# Editing a minibinder against an ArsR-type protein

The target is a bacterial HTH arsR-type domain-containing protein.

Target sequence: MDKQKAARQKSRALVFKALAHPSRLSIVEALVEGEHCVNELTDLLGIDASTTSRHLAILRNAGLIADEKRGACVYYRLQCTCVLTFIECVESVISRRADVDAGVPFEPAPSCRS

Starting binder: MSESFLRSYLAAAAFVVRVFKDFLSSSSSDDDEELRKLIEKLRRLIEKLNNNNDEVDKKLIEEIDDLSDELHDKFVKKMFG

Predicted starting complex, target first:
Amino acid sequence: MDKQKAARQKSRALVFKALAHPSRLSIVEALVEGEHCVNELTDLLGIDASTTSRHLAILRNAGLIADEKRGACVYYRLQCTCVLTFIECVESVISRRADVDAGVPFEPAPSCRS
Amino acid sequence: MSESFLRSYLAAAAFVVRVFKDFLSSSSSDDDEELRKLIEKLRRLIEKLNNNNDEVDKKLIEEIDDLSDELHDKFVKKMFG
């Protein structure tokens, strides 16, 4: 395996690492619906603005989001929505394993109340 | 609105816990014991957030965020370090 292939695998791992955080996953999901500025994302996350900006920098450095200054605010957008498909594929793998081992699939909260 | 976001956040946090658990299931060393304890701590915080239906607890979300950062940094160091 040459050095070029190893560098690509490292870059792919960096994208995965950027997404392996609940706050960063939530930012990506919010950006699927449209562009948001830092203040809007901070309000959605319920954490402080400096922490939100750090997460945005990590996502931007991984190439997952881009920014555009619009007046007084900087707006962020997804570079590619294919990242959601990747997350869904990983969730499908995890759900199949959970079905075999525990009998409880990974599914979000609404039905868990009953 | 924040209730809907909270449910999405909990799903994302549970996904992260499962990913880290799966990575560690193929490794059995003393170095991994610290990571296993941190993952279990994260899982407990997520359950606490899920069980607290009265209101969104900002302190708990910040604690989950901080712990997730610690786990992320330690995994990156272990895998690439």
């Amino acid at each position: 395996m040459d050095k070029q292939k190893a560098a690509r695998q490292k870059s792919r791992a960096l994208v995965f690492k950027a997404l392996a955080h609940p706050s960063r996953l939530s930012i990506v999901e919010a950006l699927v619906e449209g562009e948001h500025c830092v203040n809007e994302l901070t309000d959605l996350l319920g954490i402080d603005a400096s922490t939100t900006s750090r997460h945005l920098a990590i996502l931007r450095n991984a190439g997952l989001i881009a920014d555009e200054k619009r007046g007084a605010c900087v707006y962020y957008r997804l570079q590619c929505t294919c990242v959601l498909t990747f997350i869904e594929c990983v969730e499908s793998v995890i759900s199949r394993r959970a079905d075999v081992d525990a009998g409880v699939p990974f599914e979000p909260a609404p039905s868990c109340r009953s | 609105m924040s209730e809907s976001f909270l449910r999405s956040y909990l799903a994302a946090a549970a996904f992260v816990v499962r990913v880290f658990k799966d990575f560690l299931s193929s490794s059995s060393s003393d170095d991994d014991e610290e990571l296993r304890k941190l993952i279990e701590k994260l899982r407990r915080l997520i359950e606490k957030l899920n069980n607290n239906n009265d209101e969104v607890d900002k302190k708990l979300i910040e604690e989950i965020d901080d712990l997730s950062d610690e786990l992320h940094d330690k995994f990156v160091k272990k895998m690439f370090g």

None of these binders has been made or tested, so every structure and outcome is computed rather than measured.

Step 1. Binder edits Phe5 to Leu, Ala11 to Asp, Arg18 to His and Glu62 to Asp: a predicted regression from the starting design, our first baseline. Neither version settles into a reliable position on the target, so there are no contacts to explain the difference.

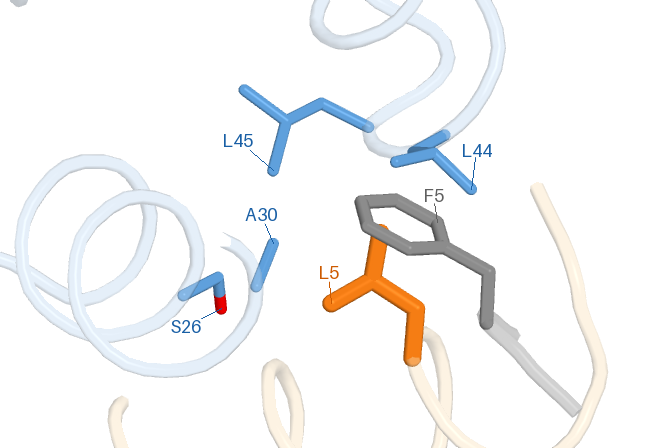
Phe5 to Leu with target Ser26, Leu44 and Leu45, showing the old side chain in gray, the new one in orange and target residues in blue. Each close-up shows one of several predicted models, with close polar atoms joined by dashes; the text goes by what most predictions agree on, which may be fewer bonds.

Step 2. If Tyr9 to Leu and Asp65 to His go into the binder, binding is predicted to weaken. Helix 1 gives up an aromatic ring and helix 3 a negative charge, but the binder's placement remains too uncertain to blame either.

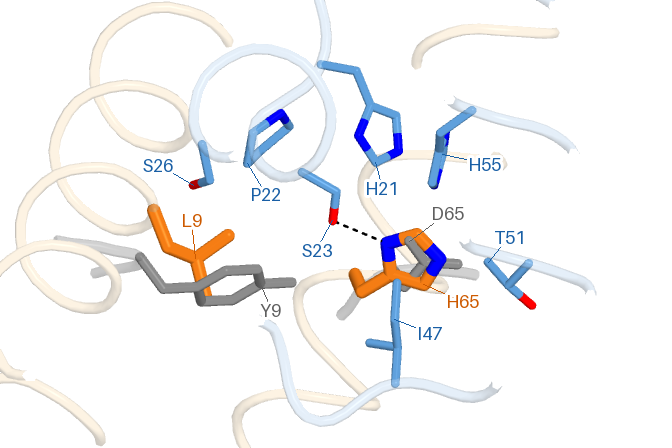
Asp65 to His and Tyr9 to Leu, with target His21, Pro22, Ser23 and His55.

Step 3. In the variant with Arg7 to Leu and Ala13 to Met, predicted recognition of the target is poorer than the baseline's. Both edits add hydrophobic surface to binder helix 1, yet no well-defined interface emerges.

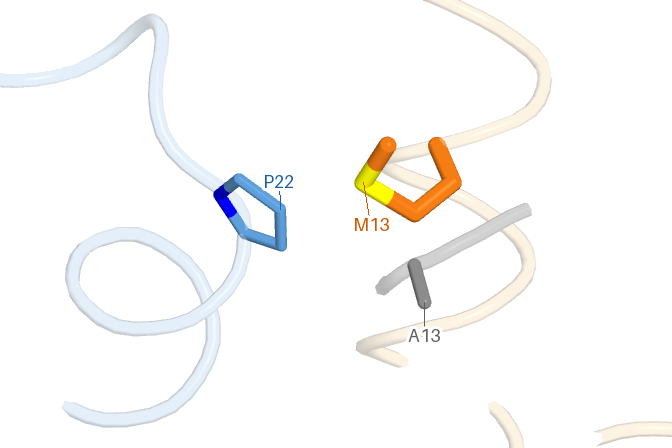
Ala13 to Met, with target Pro22.

Step 4. As for Phe5 to Trp, Tyr9 to Arg, Asp65 to Glu and His72 to Asp, the binder ends up with weaker predicted binding. The model again cannot place it convincingly, which leaves the cause open.

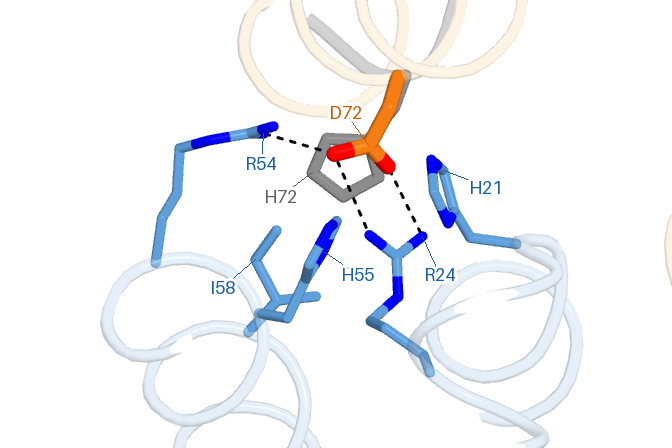
His72 to Asp, with the old binder overlaid on the new pose, beside target His21, Arg24 and Arg54.

Step 5. After Glu3 to Ala, Ser8 to Arg, Val56 to Ile and His72 to Asp, the computed affinity is about the same. Contacts do appear: binder Arg8 forms a salt bridge with target Glu33, and binder Asp72 pairs with target Lys17 and Arg24. The other two new residues make no lasting contact. The charges are complementary but bring no net gain, so the starting design remains the baseline.

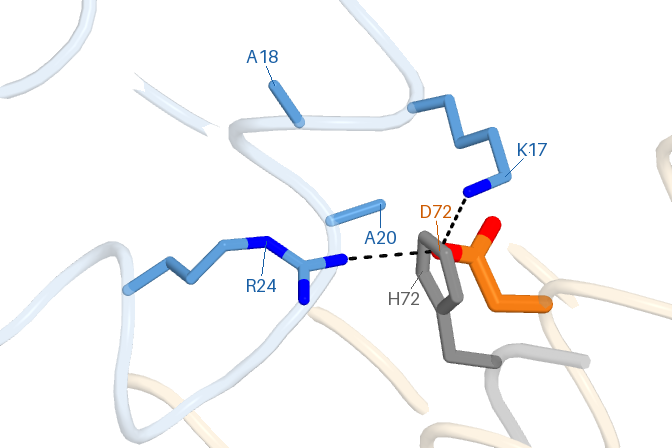
His72 to Asp, with target Lys17, Ala20 and Arg24.

Step 6. Ala14 to Val, Val16 to Asp, Lys58 to Ser and Asp69 to Trp together give a predicted regression from the baseline. Charged and hydrophobic groups are redistributed over binder helices 1 and 3, but without a dependable complex the loss has no structural explanation.

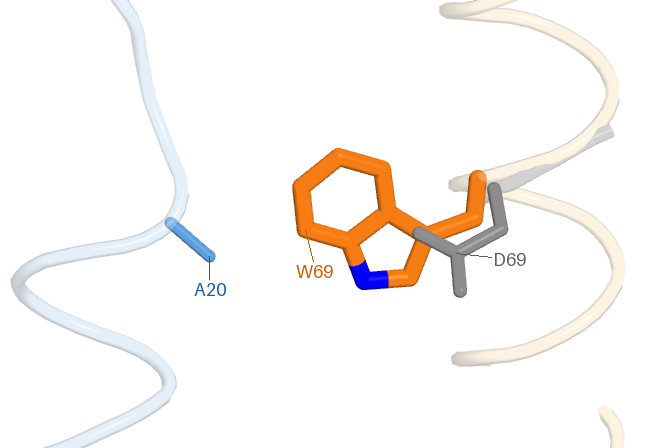
Asp69 to Trp, with the old binder overlaid on the new pose, beside target Ala20.

Step 7. If the binder takes Arg7 to Trp, Tyr9 to Asn, Asp65 to Trp and His72 to Asp, binding is expected to weaken. Tryptophan can bury a lot of surface where it finds a matching site, but adding two here leaves the docking unresolved.

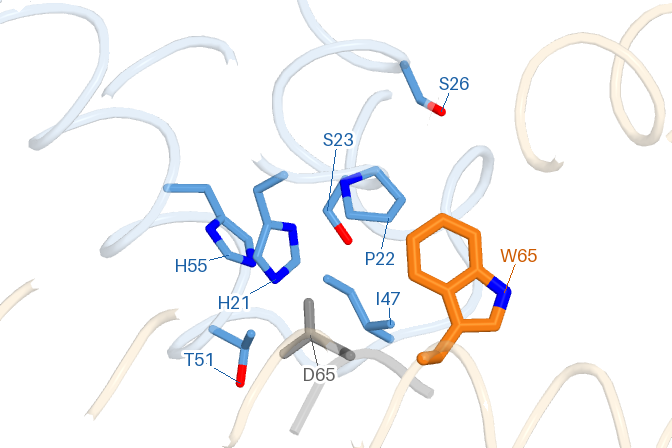
Asp65 to Trp, with target His21, Ser23, Thr51 and His55.

Step 8. With Ser8 to Arg, Tyr9 to Phe, Ala12 to His and Val19 to Leu, modelled recognition improves over the baseline. The edits line one face of binder helix 1, which now has a definite seat. Binder Arg8 lies against target Glu29, Phe9 against target Pro22, and Leu19 against target Phe16. Binder His12 nestles among target Pro22, Leu25 and Ser26 and hydrogen-bonds to Glu29. Nonpolar packing with a polar edge plausibly fixes the helix's orientation, though no single edit can take the credit. All four carry forward.

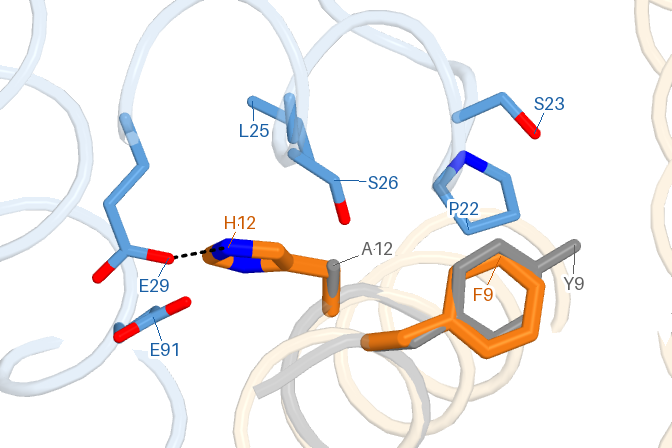
Ala12 to His and Tyr9 to Phe, with target Pro22, Leu25, Ser26 and Glu29.

Step 9. As for Phe9 to His and Phe80 to Trp, predicted binding ends up far worse. In the baseline, binder Phe9 rests on target Pro22, and binder Phe80 on target Ala13 and Lys17. The variant loses its defined placement altogether. A more polar ring at one site or a larger ring at the other may spoil the fit.

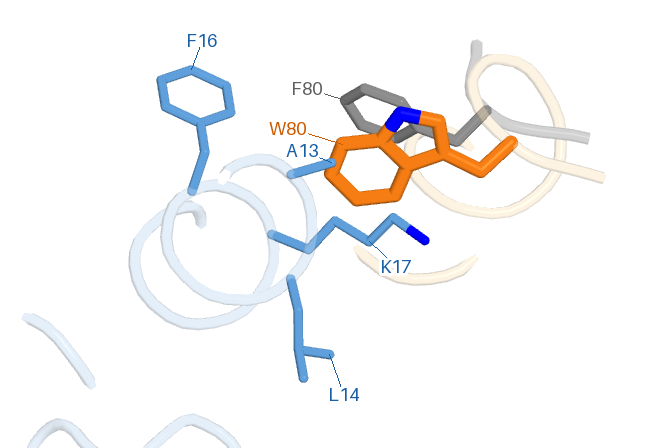
Phe80 to Trp, overlaid on the earlier pose, with target Ala13, Phe16 and Lys17.

Step 10. After His72 to Gly and Phe75 to Met, predicted affinity is much higher. That is surprising, because binder His72 packs against target Lys17 and Ala20 and hydrogen-bonds to Arg24 and the Lys17 backbone, and glycine keeps none of this. Binder position 75 has no stable contact either way.

Elsewhere, binder Phe9, Asp69 and Met79 gain packing against target Ser23, His21 and Phe16, respectively, while binder Val16 leaves target Pro22 and binder Arg18 loses its hydrogen bond to target Ser95. Removing the histidine may let helix 3 seat better, although Met75 could contribute. Both edits join the baseline.

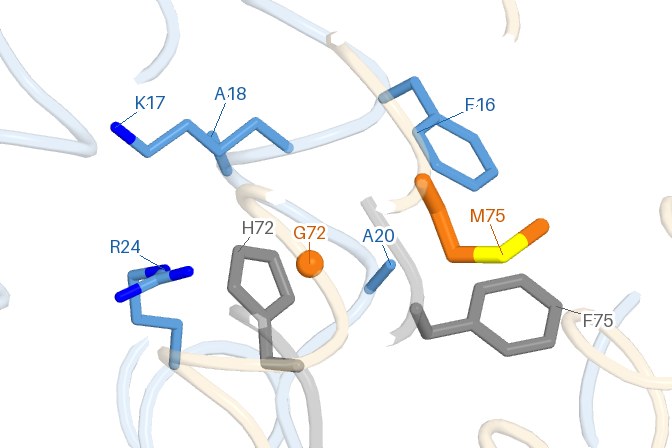
His72 to Gly and Phe75 to Met, with target Phe16, Lys17, Ala20 and Arg24.

Step 11. Arg8 to Met, Ile64 to Asp, Ser68 to Phe and Phe80 to Pro: a large predicted regression. Binder Met8 touches target Ser26 and Glu29 but cannot keep the salt bridge, and binder Pro80 loses the ring's packing on target Arg12 and Ala13. Binder position 64 gives up a glancing contact with target Pro22. Binder Phe68 meets target His21 and Pro22 as the serine does, but its bulk may shift the helix, since nearby Asp65 swaps a hydrogen bond to target Ser23 for one to His21.

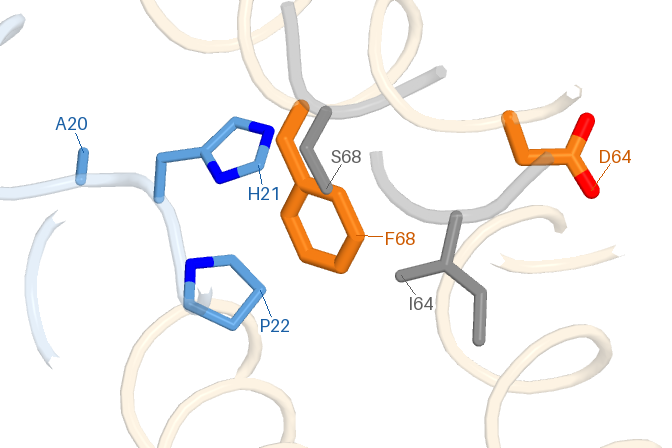
Ser68 to Phe and Ile64 to Asp, with target Ala20, His21 and Pro22.

Step 12. If Arg18 to Glu, Asp65 to Thr, Asp69 to Glu and Met79 to Gln are introduced, binding is predicted to weaken. Some of the chemistry looks attractive: binder Glu18 turns a like-charge encounter with target Arg97 into a salt bridge, and binder Glu69 reaches target Arg54 as well as Arg24. However, binder Thr65 lacks the aspartate's hydrogen bonds to target Ser23 and His55, and binder Gln79 lacks the methionine's contact with target Phe16. Those losses may outweigh the new ion pairs.

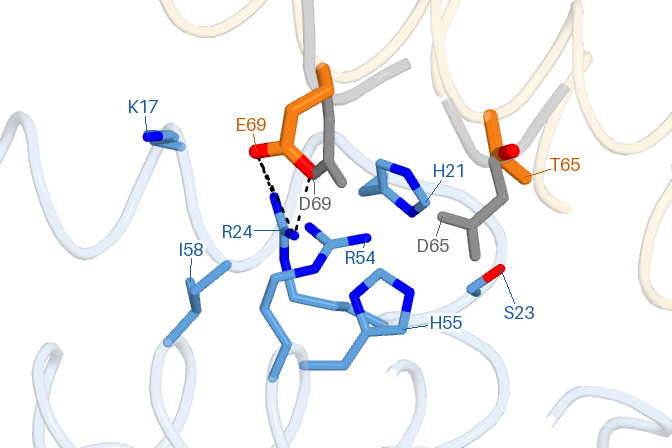
Asp69 to Glu and Asp65 to Thr, with target His21, Ser23, Arg24, Arg54 and His55.

Step 13. In the variant carrying Phe5 to Met, Phe23 to Met, Asp30 to Pro and Glu62 to Arg, predicted recognition is better than the baseline's. Binder Arg62 forms a salt bridge with target Asp48, where the glutamate puts two acids together. Flexible binder Met23 reaches target Phe16, which the phenylalanine does not steadily touch. Either could explain the gain. Meanwhile, binder Met5 only grazes target Ser26 and Leu44, giving up the ring's fuller packing there and on Leu45, and binder Pro30 lies outside the interface. All four edits are kept.

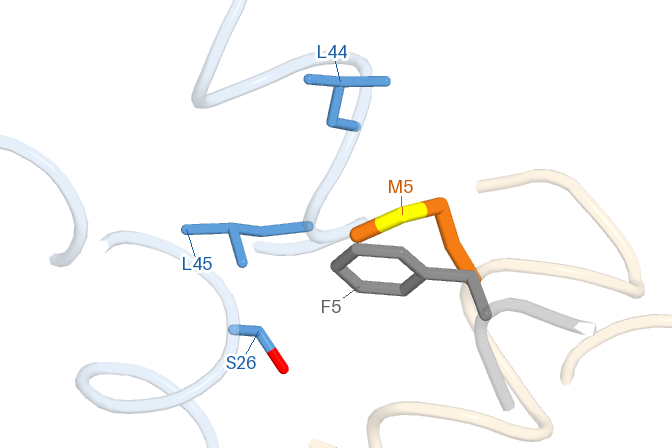
Phe5 to Met, with target Ser26, Leu44 and Leu45.

Step 14. As for Phe9 to Ile, Phe20 to Tyr, Ser25 to Ala and Val76 to Ile, the binder comes out worse in the prediction. Binder Tyr20 adds a hydrogen bond to the backbone of target Ala20, and binder Ile76 extends its packing to target Ala13, while position 25 stays uninvolved. Binder Ile9, though, merely brushes target Pro22. Losing the flat ring against that proline is a plausible cause.

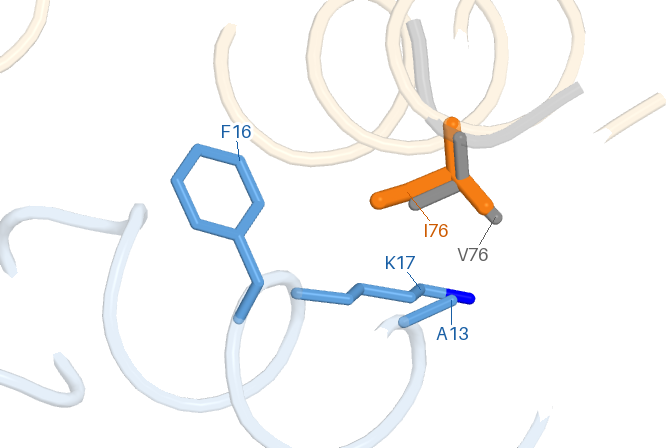
Val76 to Ile, with target Ala13, Phe16 and Lys17.

Step 15. After Phe9 to Val, Ser68 to Val, Asp73 to Gln and Phe80 to Met, computed affinity is far lower, and no reliable complex remains. The edits remove the rings lying on target Pro22 and on target Arg12, Ala13 and Phe16, along with the charge paired with target Lys17. They also put a branched side chain where binder Ser68 fits against target His21 and Pro22. Any of these could contribute.

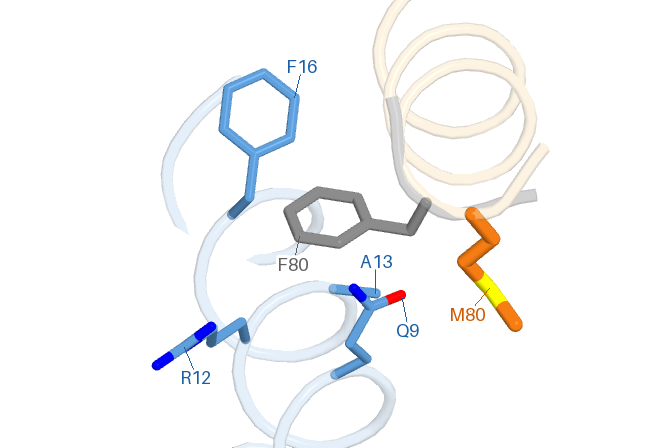
Phe80 to Met, overlaid on the earlier pose, with target Arg12, Ala13 and Phe16.

Step 16. Arg8 to Thr, His12 to Asn, Asp22 to Ala and Met79 to Phe: essentially no predicted change. Binder Thr8 loses the salt bridge to target Glu29, but binder Asn12 keeps the histidine's hydrogen bond to that residue and adds one to target Ser26, perhaps compensating. Binder Ala22 just skims target Ile94, and binder position 79 has no persistent contact in either design. The baseline stays.

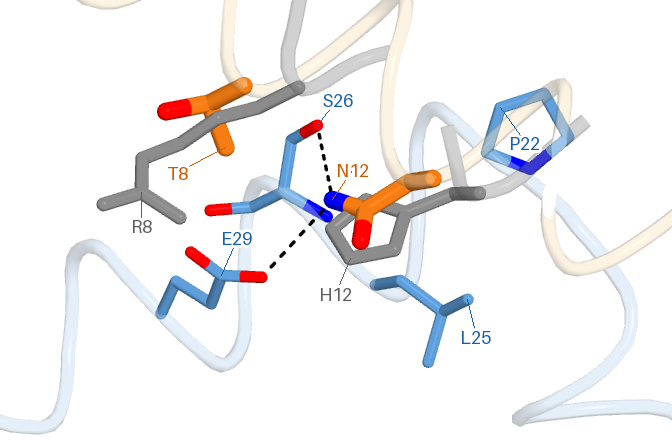
His12 to Asn and Arg8 to Thr, with target Pro22, Leu25, Ser26 and Glu29.

Step 17. If the binder takes Met5 to Lys and Met75 to Leu, binding is expected to stay about the same. Binder Lys5 leans on target Leu44, presumably through its aliphatic stem, replacing the methionine's light touch. Binder position 75 remains out of contact, and neither edit is kept.

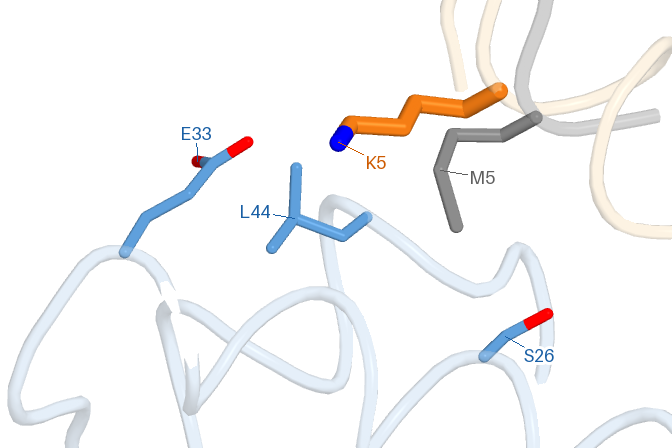
Met5 to Lys, with target Ser26, Glu33 and Leu44.

Step 18. With Arg8 to Thr, Phe9 to Val, Lys58 to Glu and Phe80 to Tyr, modelled recognition is far poorer than the baseline's. The binder can no longer be placed with confidence. Its Thr8 is tolerated in step 16, albeit with different partners, and its Lys58 scarcely reaches target Gly46. Suspicion therefore falls on losing the ring over target Pro22, or on adding a hydroxyl near target Ala13 and Phe16.

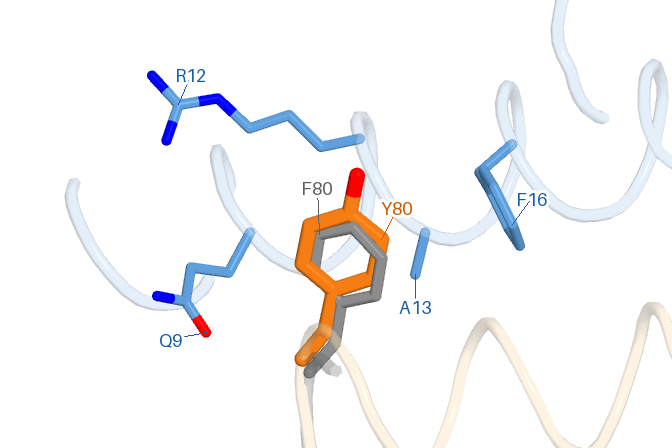
Phe80 to Tyr, overlaid on the earlier pose, with target Arg12, Ala13 and Phe16.

Step 19. As for Met5 to Phe and Ala13 to Arg, predicted binding ends up much weaker. Binder Phe5 packs against target Leu44, and binder Arg13 meets target Pro22 as the alanine does, but binder Met1 and Phe20 lose hold of target Leu45 and Phe16, respectively. Earlier baselines accommodate Phe5, so crowding by the long, charged arginine seems the likelier cause. The contacts alone do not explain so large a drop.

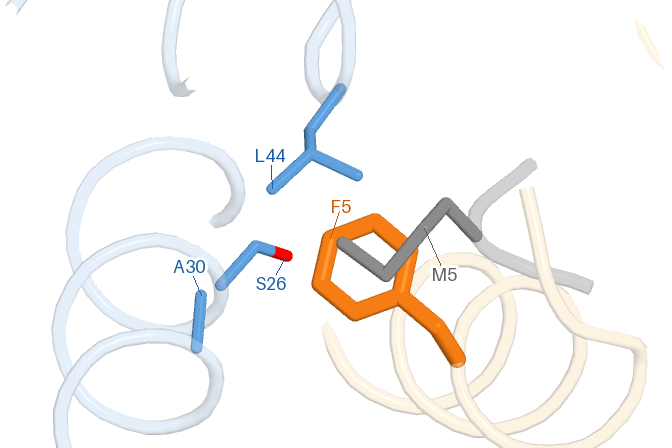
Met5 to Phe, with the old binder overlaid on the new pose, beside target Ser26, Ala30 and Leu44.

The best design is the one from step 13, which also carries the edits of steps 8 and 10. It has a confidently modelled interface and is predicted to bind far better than the start.

Final binder: MSESMLRRFLAHAAFVVRLFKDMLSSSSSPDDEELRKLIEKLRRLIEKLNNNNDEVDKKLIREIDDLSDELGDKMVKKMFG

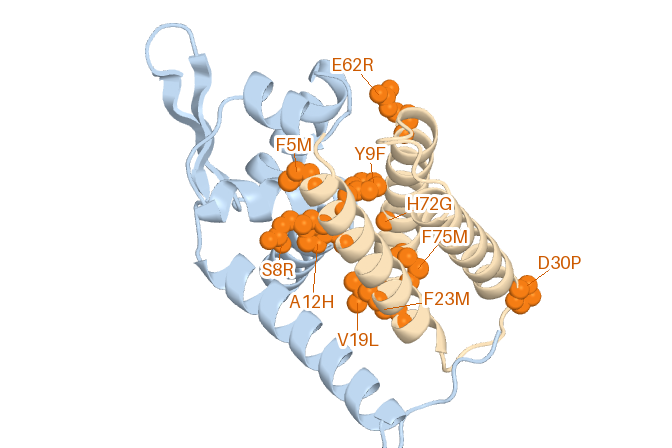
The whole final complex, with the target in pale blue, the binder in pale orange and side chains that differ from the start as orange spheres.

The predictions favor a binder that brings helices 1 and 3 around the target's Ala20, His21 and Pro22. On binder helix 1, that means phenylalanine at 9 and a small alanine at 13 against target Pro22, with a hydrogen-bonding histidine or asparagine at 12 facing target Glu29. Hydrophobic binder residues at 19, 20 and 23 cover target Phe16, while binder Phe15 lies on target Phe86, Val90 and Ile94.

On binder helix 3, the favored pattern is largely electrostatic: Arg62 opposite target Asp48, Asp65 among target Ser23, Arg54 and His55, Asp69 between target Arg24 and Arg54, and Asp73 beside target Lys17. Small residues at binder positions 68 and 72 appear to allow a close approach, and binder Val76 and Phe80 complete the packing around target Phe16.

The predictions argue against replacing binder Phe9, Asp65 or Phe80, or enlarging Ala13 or Ser68, and suggest that extra salt bridges need not repay lost packing and hydrogen bonds. Because every step combines edits, each of these preferences is an inference.